The target is the molybdopterin synthase sulfur carrier subunit from Pseudomonadota.

Target sequence: MVKILFFGDLVDTLGMASDEIELQPDVTDVERLLFVLSRRGEMWKKMLLGNPKLSVTVNKQFAEKSSAVKDGDEIALVGFAVA

Starting nanobody, numbered sequentially along the chain: QVQLQESGGGLVQAGGSLRLSCAASGRTFSFSAMGWYRQAPGKEREFVATIAYRGNTNYADSVKGRFTISRDNAKNTVYLQMNSLKPEDTAVYYCAASRLRSVSGVVTDEDGYDYWGQGTQVTVSS

Predicted complex (target, then binder):
């Protein structure tokens, strides 16, 4: 399981402050994780795939889309709506 | 693979109640969001309700206050309690499950569901 925390505008727009998910074997980096989450709904796609201001940390360190994710990681997503 | 089997459909008078069940079999049901969709003749399939593993829910506006989705994770079963039924609730009701395994994530987008049952007919007479 990985723990996901939502910050910024994401709590209100996605409707949750945290989640726990089980990684499938092919979900090995941030980009793949964001894609899997985006299938939940249109707002998820907009905020996670269509948001250039999305910031990600893995275990409290800033990460890029290619950064690895693994079982036991804590992932923070910080997103702000563009005015 | 996950197989979904709906049951509990039938004919009921307006104002009546029905309880649909959806049993999942095959691989682990744990952490999958489950949902109900419905399709009336000549209409597109529409969202009814969804429930996450943790039990948080989301409903279509047309059914809020009348329908209740619930799940029994030990039995791999999701339920739809339908109260105060109206003729416009007449449809084939489909159970659906997401491949995404998440404790609290609901799925409201039809494309986010990977497994579908064959459907059960609900007919509400006036």
């Amino acid at each position: 399981m990985v723990k996901i925390l939502f910050f910024g505008d994401l709590v209100d727009t996605l409707g949750m402050a945290s989640d726990e998910i089980e990684l499938q074997p092919d979900v090995t980096d941030v980009e793949r994780l964001l894609f899997v989450l985006s299938r939940r709904g249109e707002m998820w796609k907009k905020m996670l795939l269509g948001n250039p201001k999305l910031s990600v940390t893995v275990n409290k360190q800033f990460a890029e889309k290619s950064s690895a994710v693994k079982d036991g990681d804590e992932i923070a997503l910080v997103g702000f709506a563009v005015a | 693979q996950v197989q979904l089997q709906e049951s509990g459909g039938g004919l009921v008078q307006a104002g009546g109640s029905l309880r649909l069940s959806c049993a999942a079999s095959g691989r682990t049901f744990s952490f999958s969001a489950m949902g109900w969709y419905r399709q009336a003749p000549g209409k597109e399939r529409e969202f009814v309700a969804t429930i996450a593993y943790r039990g948080n829910t989301n409903y279509a506006d047309s059914v809020k206050g009348r329908f209740t989705i619930s799940r029994d994770n030990a039995k791999n079963t999701v339920y739809l309690q339908m109260n105060s039924l109206k003729p416009e609730d007449t449809a084939v009701y489909y159970c659906a499950a997401s491949r995404l395994r998440s404790v609290s994530g609901v799925v409201t987008d039809e494309d986010g569901y990977d497994y579908w049952g064959q459907g059960t007919q609900v007919t509400v007479s006036s």

All structures and binding effects here are model predictions, and experiments might show something different.

## Mutant 1

L100->Q + S104->Y, both in the binder's CDR3 loop, ranks better than the starting design. Leucine 100 rests against the target's helical residues V36 and R40. Glutamine keeps that packing and adds hydrogen bonds to R40 and the V36 backbone. At 104, tyrosine gives up serine's side-chain hydrogen bonds to target D19 and the S18 backbone, lying against D19 instead while the main-chain bond to it persists. Added polar bonding at 100 and broader packing at 104 could each contribute. This mutant becomes the working design.

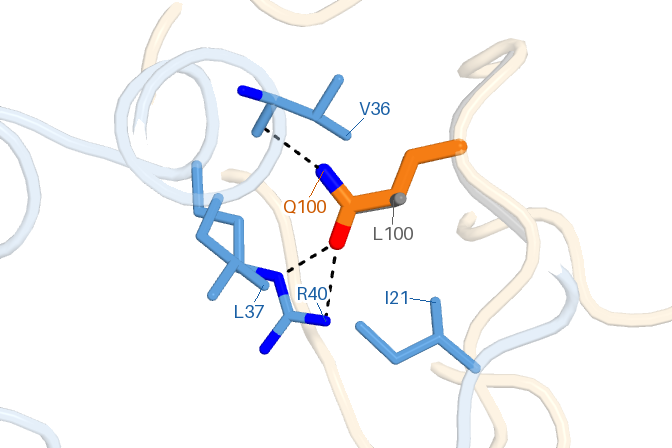
L100->Q near target I21, V36, L37 and R40, with the old side chain gray, the new one orange and target residues blue. Only one of the repeated predictions is pictured each time, with dashes for its possible hydrogen bonds; the text counts only contacts that most of the models share.

## Mutant 2

S102->E + G105->S is computed to be strongly unfavorable. In the working design, S102 hydrogen-bonds to target D19 and R40, while G105 grazes target M16, D19 and R40. The mutant cannot be placed reliably, so its contacts are unknown. Glutamate may crowd the site and repel D19, and serine may not fit where glycine sits.

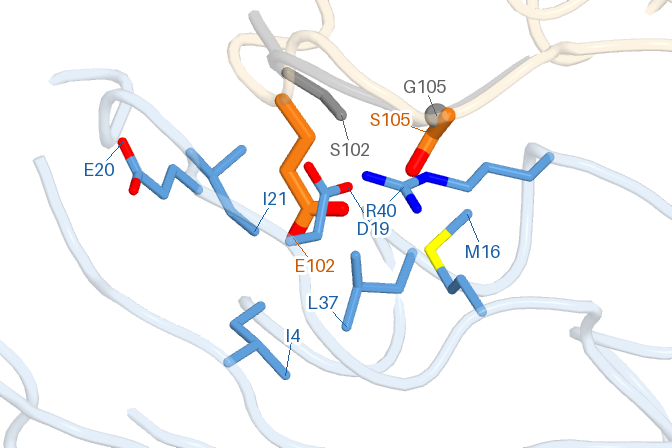
S102->E + G105->S laid onto the working design's pose, near target M16, D19, E20 and R40.

## Mutant 3

With S102->F + G112->N, computed binding goes down sharply. Phenylalanine cannot reproduce serine's hydrogen bonds to target D19 and R40, and asparagine adds bulk where glycine only brushes target R39. Crowding is plausible at either position, although no dependable structure shows it.

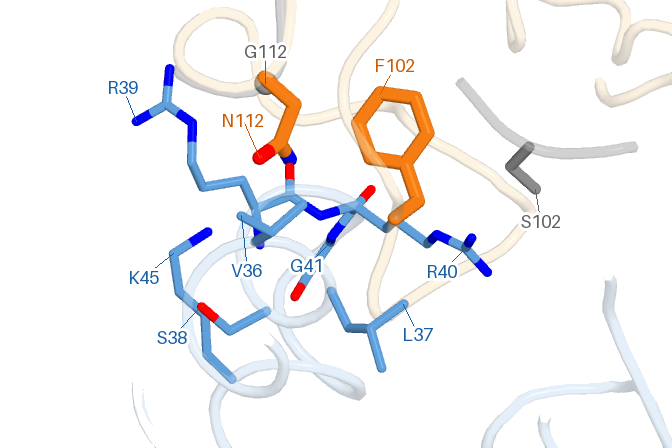
S102->F + G112->N overlaid on the working design's pose, with target V36, R39, R40 and K45.

## Mutant 4

S102->A + D111->E ranks about the same as the working design. Alanine loses the hydrogen bonds to target D19 and R40 and makes only light contact there. Glutamate keeps the main-chain bond from binder position 111 to target R39 and adds a salt bridge to target K45. The gain may offset the loss, or small size may matter more at 102 than the hydroxyl does. Neither change is kept.

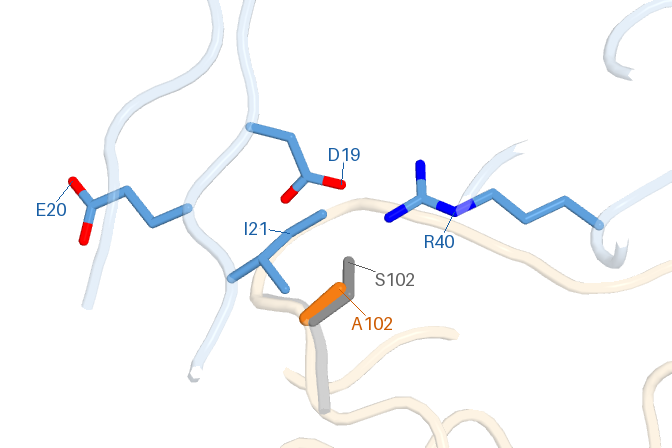
S102->A among target D19, E20, I21 and R40.

## Mutant 5

D111->T + D114->S is expected to reduce affinity. Threonine preserves the main-chain hydrogen bond to target R39, but serine 114 loses aspartate's salt bridge to that arginine and finds no lasting contact in its place. The missing charge pair is the likelier cause, though the changes are not tested separately.

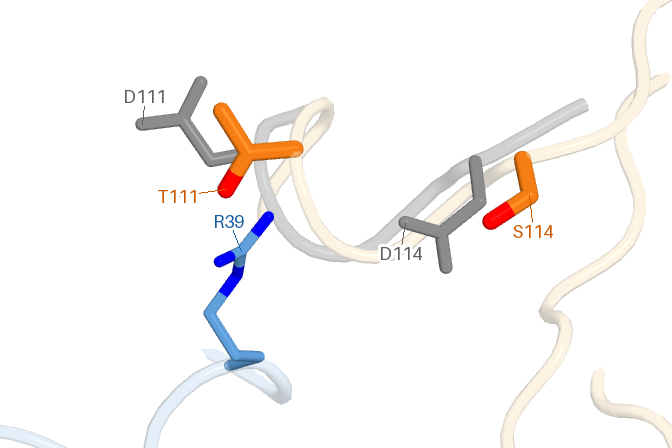
D111->T + D114->S beside target R39.

## Mutant 6

The R101->Y + D109->Q mutant is predicted to bind more weakly. Tyrosine keeps the backbone pairing with target E22 but trades arginine's salt bridge and packing there for contact with target Q24. Glutamine retains the contacts with target R40 and G41, while a hydrogen bond to the target's E42 backbone replaces the salt bridge to K45. Binder F31 also gains contact with target M1. These neutral contacts apparently do not make up for what the charged side chains provide.

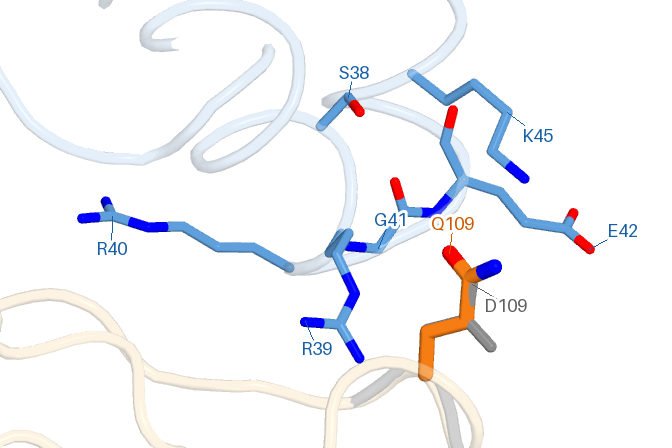
D109->Q with target R40, G41, E42 and K45.

## Mutant 7

R101->L + Y104->D ranks far worse. Leucine removes the positive charge facing target E22, and aspartate replaces a ring lying against target D19 with a like charge. The mutant's placement is uncertain, but both changes make the loop more negative, which probably suits this acidic stretch of the target poorly.

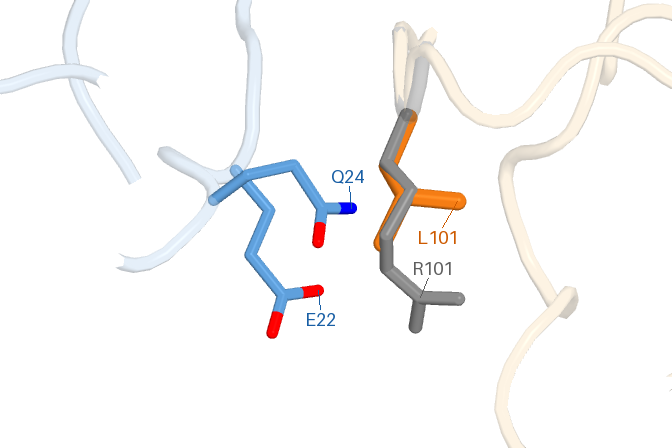
R101->L next to target E22 and Q24.

## Mutant 8

Computed binding goes down with R101->Y + Y104->S. The pair removes the arginine that bridges to target E22 and the ring that covers target D19, and no trustworthy arrangement of the complex emerges. Serine 104 is compatible with the starting interface, so the decline may reflect tyrosine 101, the lost packing at 104, or both.

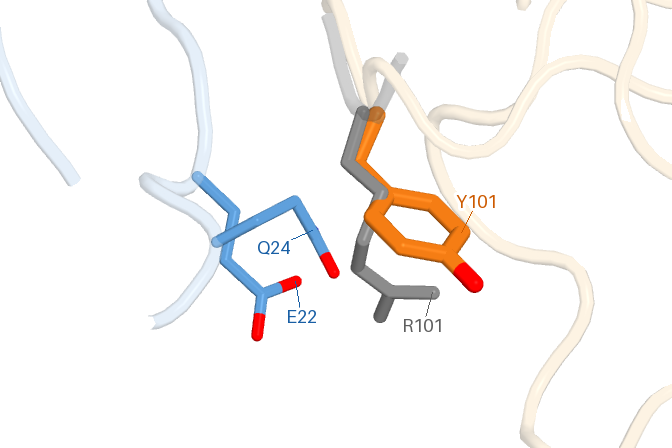
R101->Y alongside target E22 and Q24.

## Mutant 9

Y104->N + G105->Y is expected to reduce affinity greatly. Asparagine offers less surface to target D19 than tyrosine does, while the new ring at 105 occupies a position close to target M16, D19 and R40. The new contacts cannot be assigned. Glycine may be needed here for its small size or its backbone flexibility.

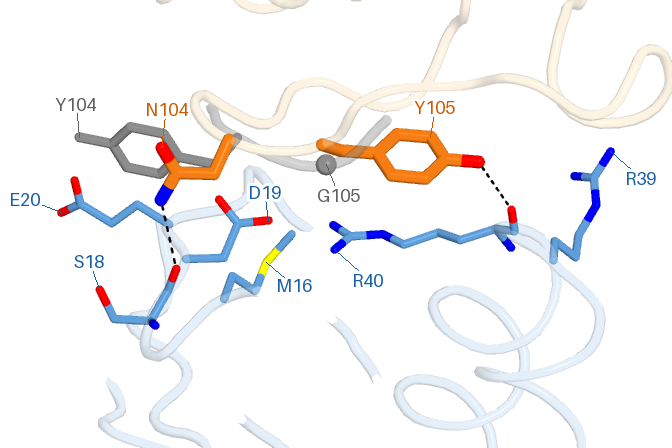
Y104->N + G105->Y near target M16, S18, D19 and R40.

## Mutant 10

S102->V + G112->F is computed to be highly unfavorable. Valine puts a branched, nonpolar group where serine bonds to target D19 and R40, and phenylalanine adds a ring near target R39. The binding geometry is unresolved. Because mutant 3 alters the same two positions, it remains unclear which is less tolerant of bulk.

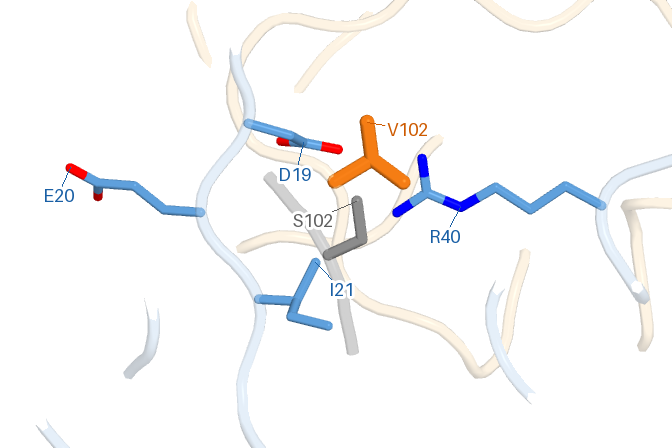
S102->V with target D19, E20, I21 and R40.

## Mutant 11

The Q100->L + V107->P mutant is predicted to bind much more weakly. Leucine cannot form glutamine's hydrogen bonds to target V36 and R40, and proline replaces a valine resting on R40. No reliable complex is obtained. Since the starting design accommodates leucine 100, proline's constraint on the loop backbone is a reasonable suspect for the size of the drop.

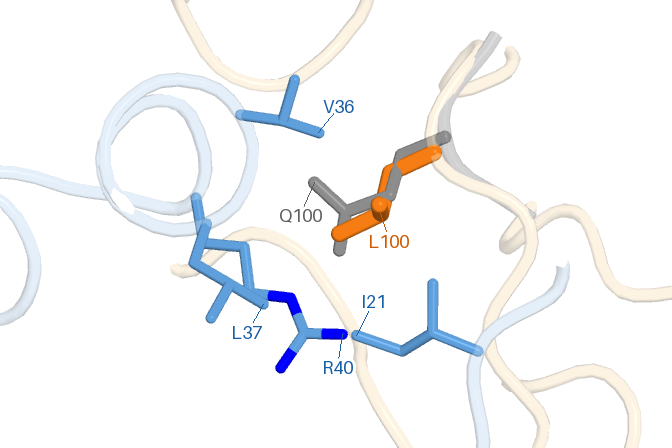
Q100->L beside target I21, V36, L37 and R40.

## Mutant 12

Q100->L + V103->L ranks worse than the working design. Leucine 100 sits against target I21, V36 and R40 but lacks glutamine's hydrogen bonds. Leucine 103 reproduces valine's contacts with target D19 and E20, and binder F31 picks up contact with target M1. The visible loss is at 100, suggesting, in agreement with mutant 1, that this helix prefers a side chain able to hydrogen-bond as well as pack.

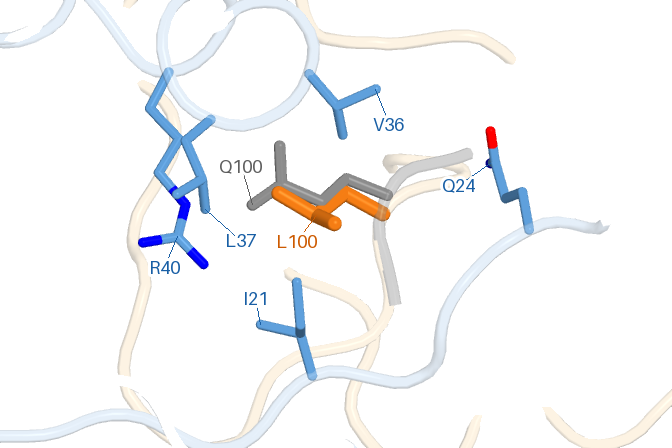
Q100->L among target I21, Q24, V36 and R40.

## Mutant 13

With Q100->W + S102->N, computed binding goes down steeply. Both of the replaced residues hydrogen-bond to target R40, and both replacements are larger. They may disrupt the close polar fit around that arginine, but the modelled complex is too uncertain to confirm this.

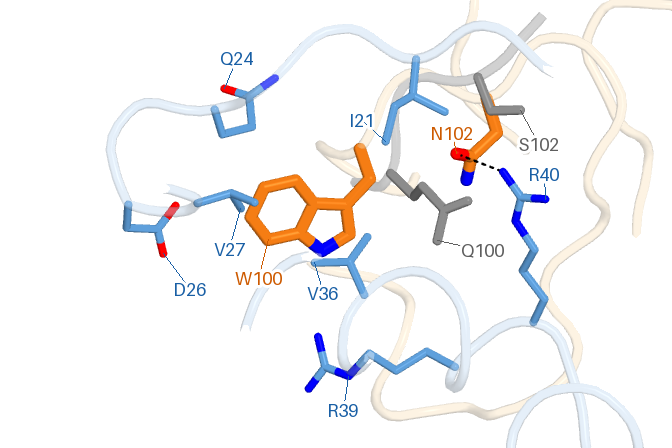
Q100->W + S102->N near target I21, V36, R39 and R40.

## Mutant 14

V103->K + V107->I is expected to enhance affinity. Lysine keeps valine's backbone pairing and packing with target E20, adds a salt bridge to it and reaches target M1, although the main-chain bond to target D19 is lost. Isoleucine lies against target R40 much as valine does. The new charge pair on the acidic strand is the more evident explanation, with a possible contribution from the larger side chain at 107. Both changes enter the working design.

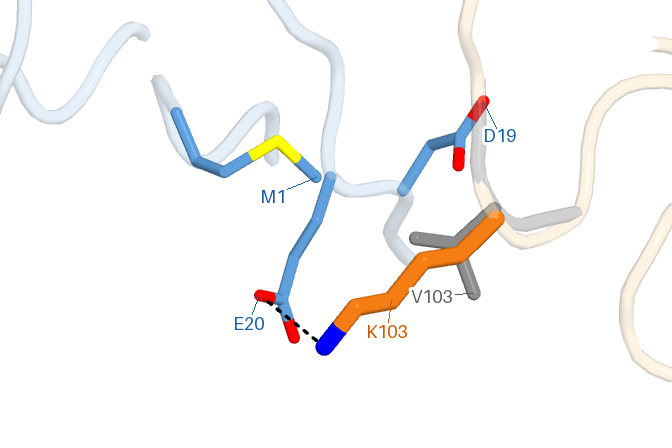
V103->K with target M1, D19 and E20.

## Mutant 15

N58->D + K103->V is computed to be unfavorable. Binder position 58, in CDR2, makes no sustained target contact as either residue. Valine 103 recovers the main-chain bond to target D19 but loses the E20 salt bridge and the M1 contact, and binder T108 loses a hydrogen bond to the target's R40 backbone. This supports a benefit from lysine 103, though an indirect effect of aspartate 58 is not excluded.

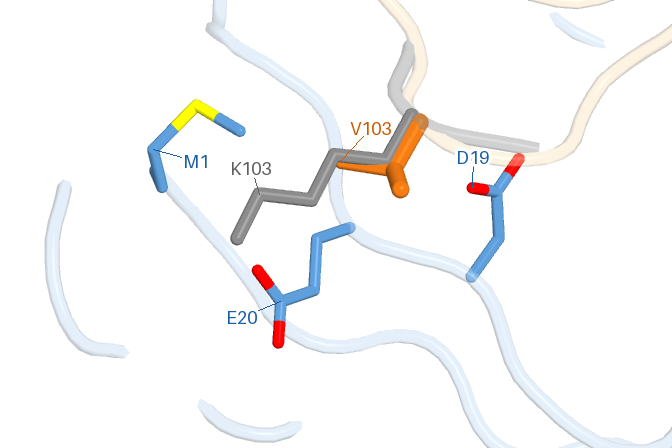
K103->V beside target M1, D19 and E20.

## Mutant 16

The F31->L + R101->K mutant is predicted to bind more tightly. In CDR1, leucine settles against target M1, where the working design's phenylalanine has no steady hold. Lysine keeps the backbone pairing and packing with target E22 but not arginine's salt bridge, so that bridge appears dispensable when the positive charge remains. A close approach between like charges, binder D109 and target E42, also disappears. That relief or the M1 contact may account for the gain. This mutant becomes the working design.

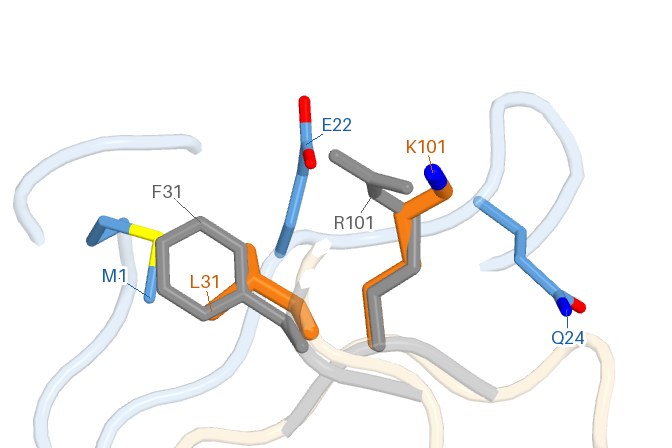
F31->L + R101->K near target M1, E22 and Q24.

## Mutant 17

Y104->H + G112->W ranks much worse. Histidine shrinks the ring that meets target D19, and tryptophan puts a very large side chain beside target R39. The mutant has no well-defined placement. Together with mutants 3 and 10, this suggests that binder position 112 favors glycine, although a second change accompanies it each time.

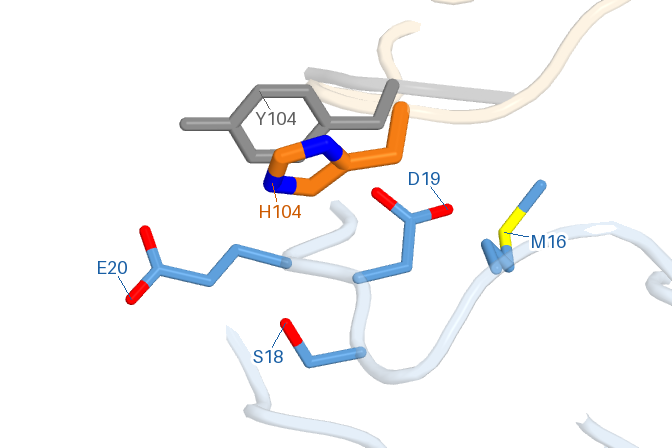
Y104->H among target M16, S18, D19 and E20.

## Mutant 18

A large reduction in affinity is expected for K103->D + I107->W. Aspartate reverses the charge that pairs with target E20, and tryptophan is far bulkier than the isoleucine resting on target R40. Repulsion and crowding are both plausible, but the new contacts cannot be modelled with confidence.

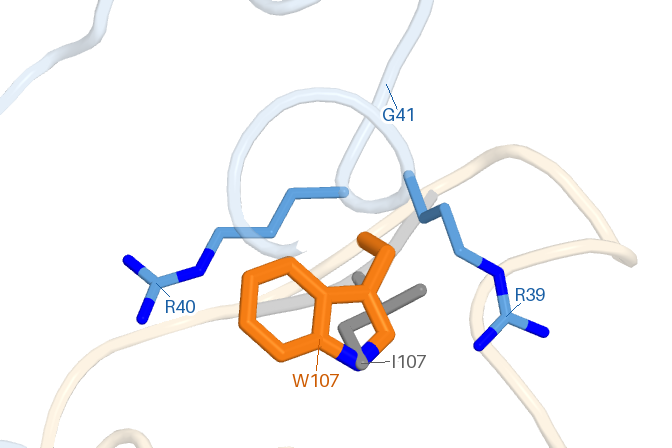
I107->W laid onto the working design's pose, with target R39, R40 and G41.

## Mutant 19

S102->R + G105->Q is computed to be very unfavorable. Long side chains replace small residues next to target D19 and R40, and no credible binding geometry results. Arginine could in principle pair with D19, but it would also approach the positive R40. As mutant 2 fares similarly with the opposite charge at 102, limited space is the simpler inference.

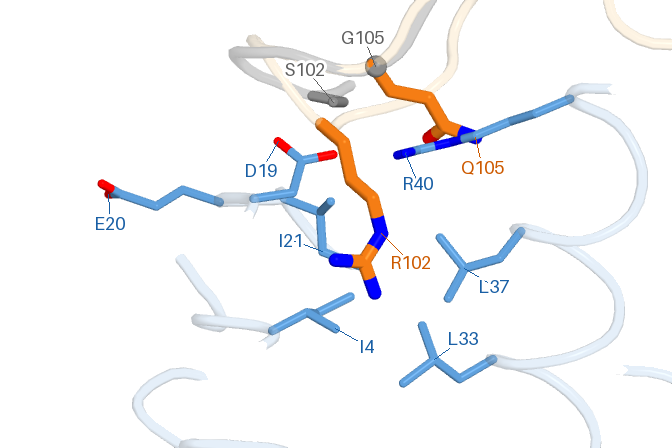
S102->R + G105->Q overlaid on the working design's pose, near target D19, I21, L37 and R40.

## Final design

The best design is mutant 16, which carries F31->L + L100->Q + R101->K + V103->K + S104->Y + V107->I. It ranks far better than the starting nanobody, and its interface is predicted with moderate confidence.

Final sequence: QVQLQESGGGLVQAGGSLRLSCAASGRTFSLSAMGWYRQAPGKEREFVATIAYRGNTNYADSVKGRFTISRDNAKNTVYLQMNSLKPEDTAVYYCAASRQKSKYGVITDEDGYDYWGQGTQVTVSS

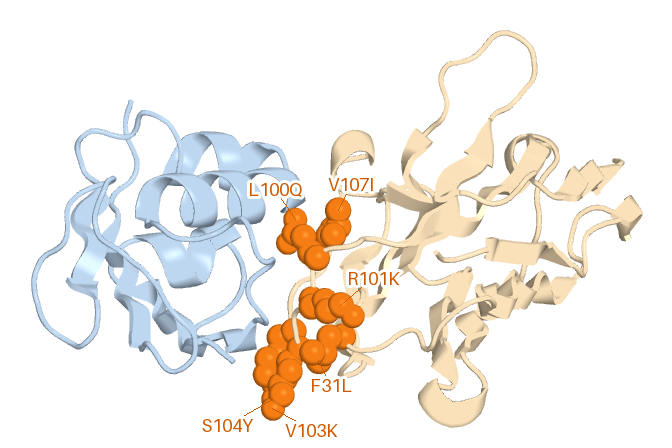
The whole final complex, with the target pale blue, the binder pale orange and side chains that differ from the start as orange spheres.

## What the predictions favor

The predictions favor a CDR3 that engages both the target's acidic D19 to E22 segment and its basic patch at R39, R40 and K45. All changes come in pairs, so preferences at single positions are inferred.

Along the acidic segment, binder positions 101 and 103 pair backbone to backbone with target E22 and E20, and the best-ranked design has lysine at both. Tyrosine 104 supplies a broad surface against target D19, and leucine 31 adds a hydrophobic contact with target M1 from CDR1.

Around target R40, the favored binder residues are a glutamine at 100 that both packs and hydrogen-bonds, a small residue such as serine at 102, and a branched aliphatic residue at 107. The binder's main chain at 108, 109 and 111 holds target R40 and R39, while aspartates at 109 and 114 complement target K45 and R39, respectively.

The predictions disfavor acidic residues at binder positions 103 and 104, loss of positive charge at 101, and loss of negative charge at 109 or 114. They also weigh against leucine or tryptophan at 100 and proline or tryptophan at 107. Most consistently, every mutant that enlarges binder S102 or replaces G105 or G112 ranks far worse, so these positions are best kept small.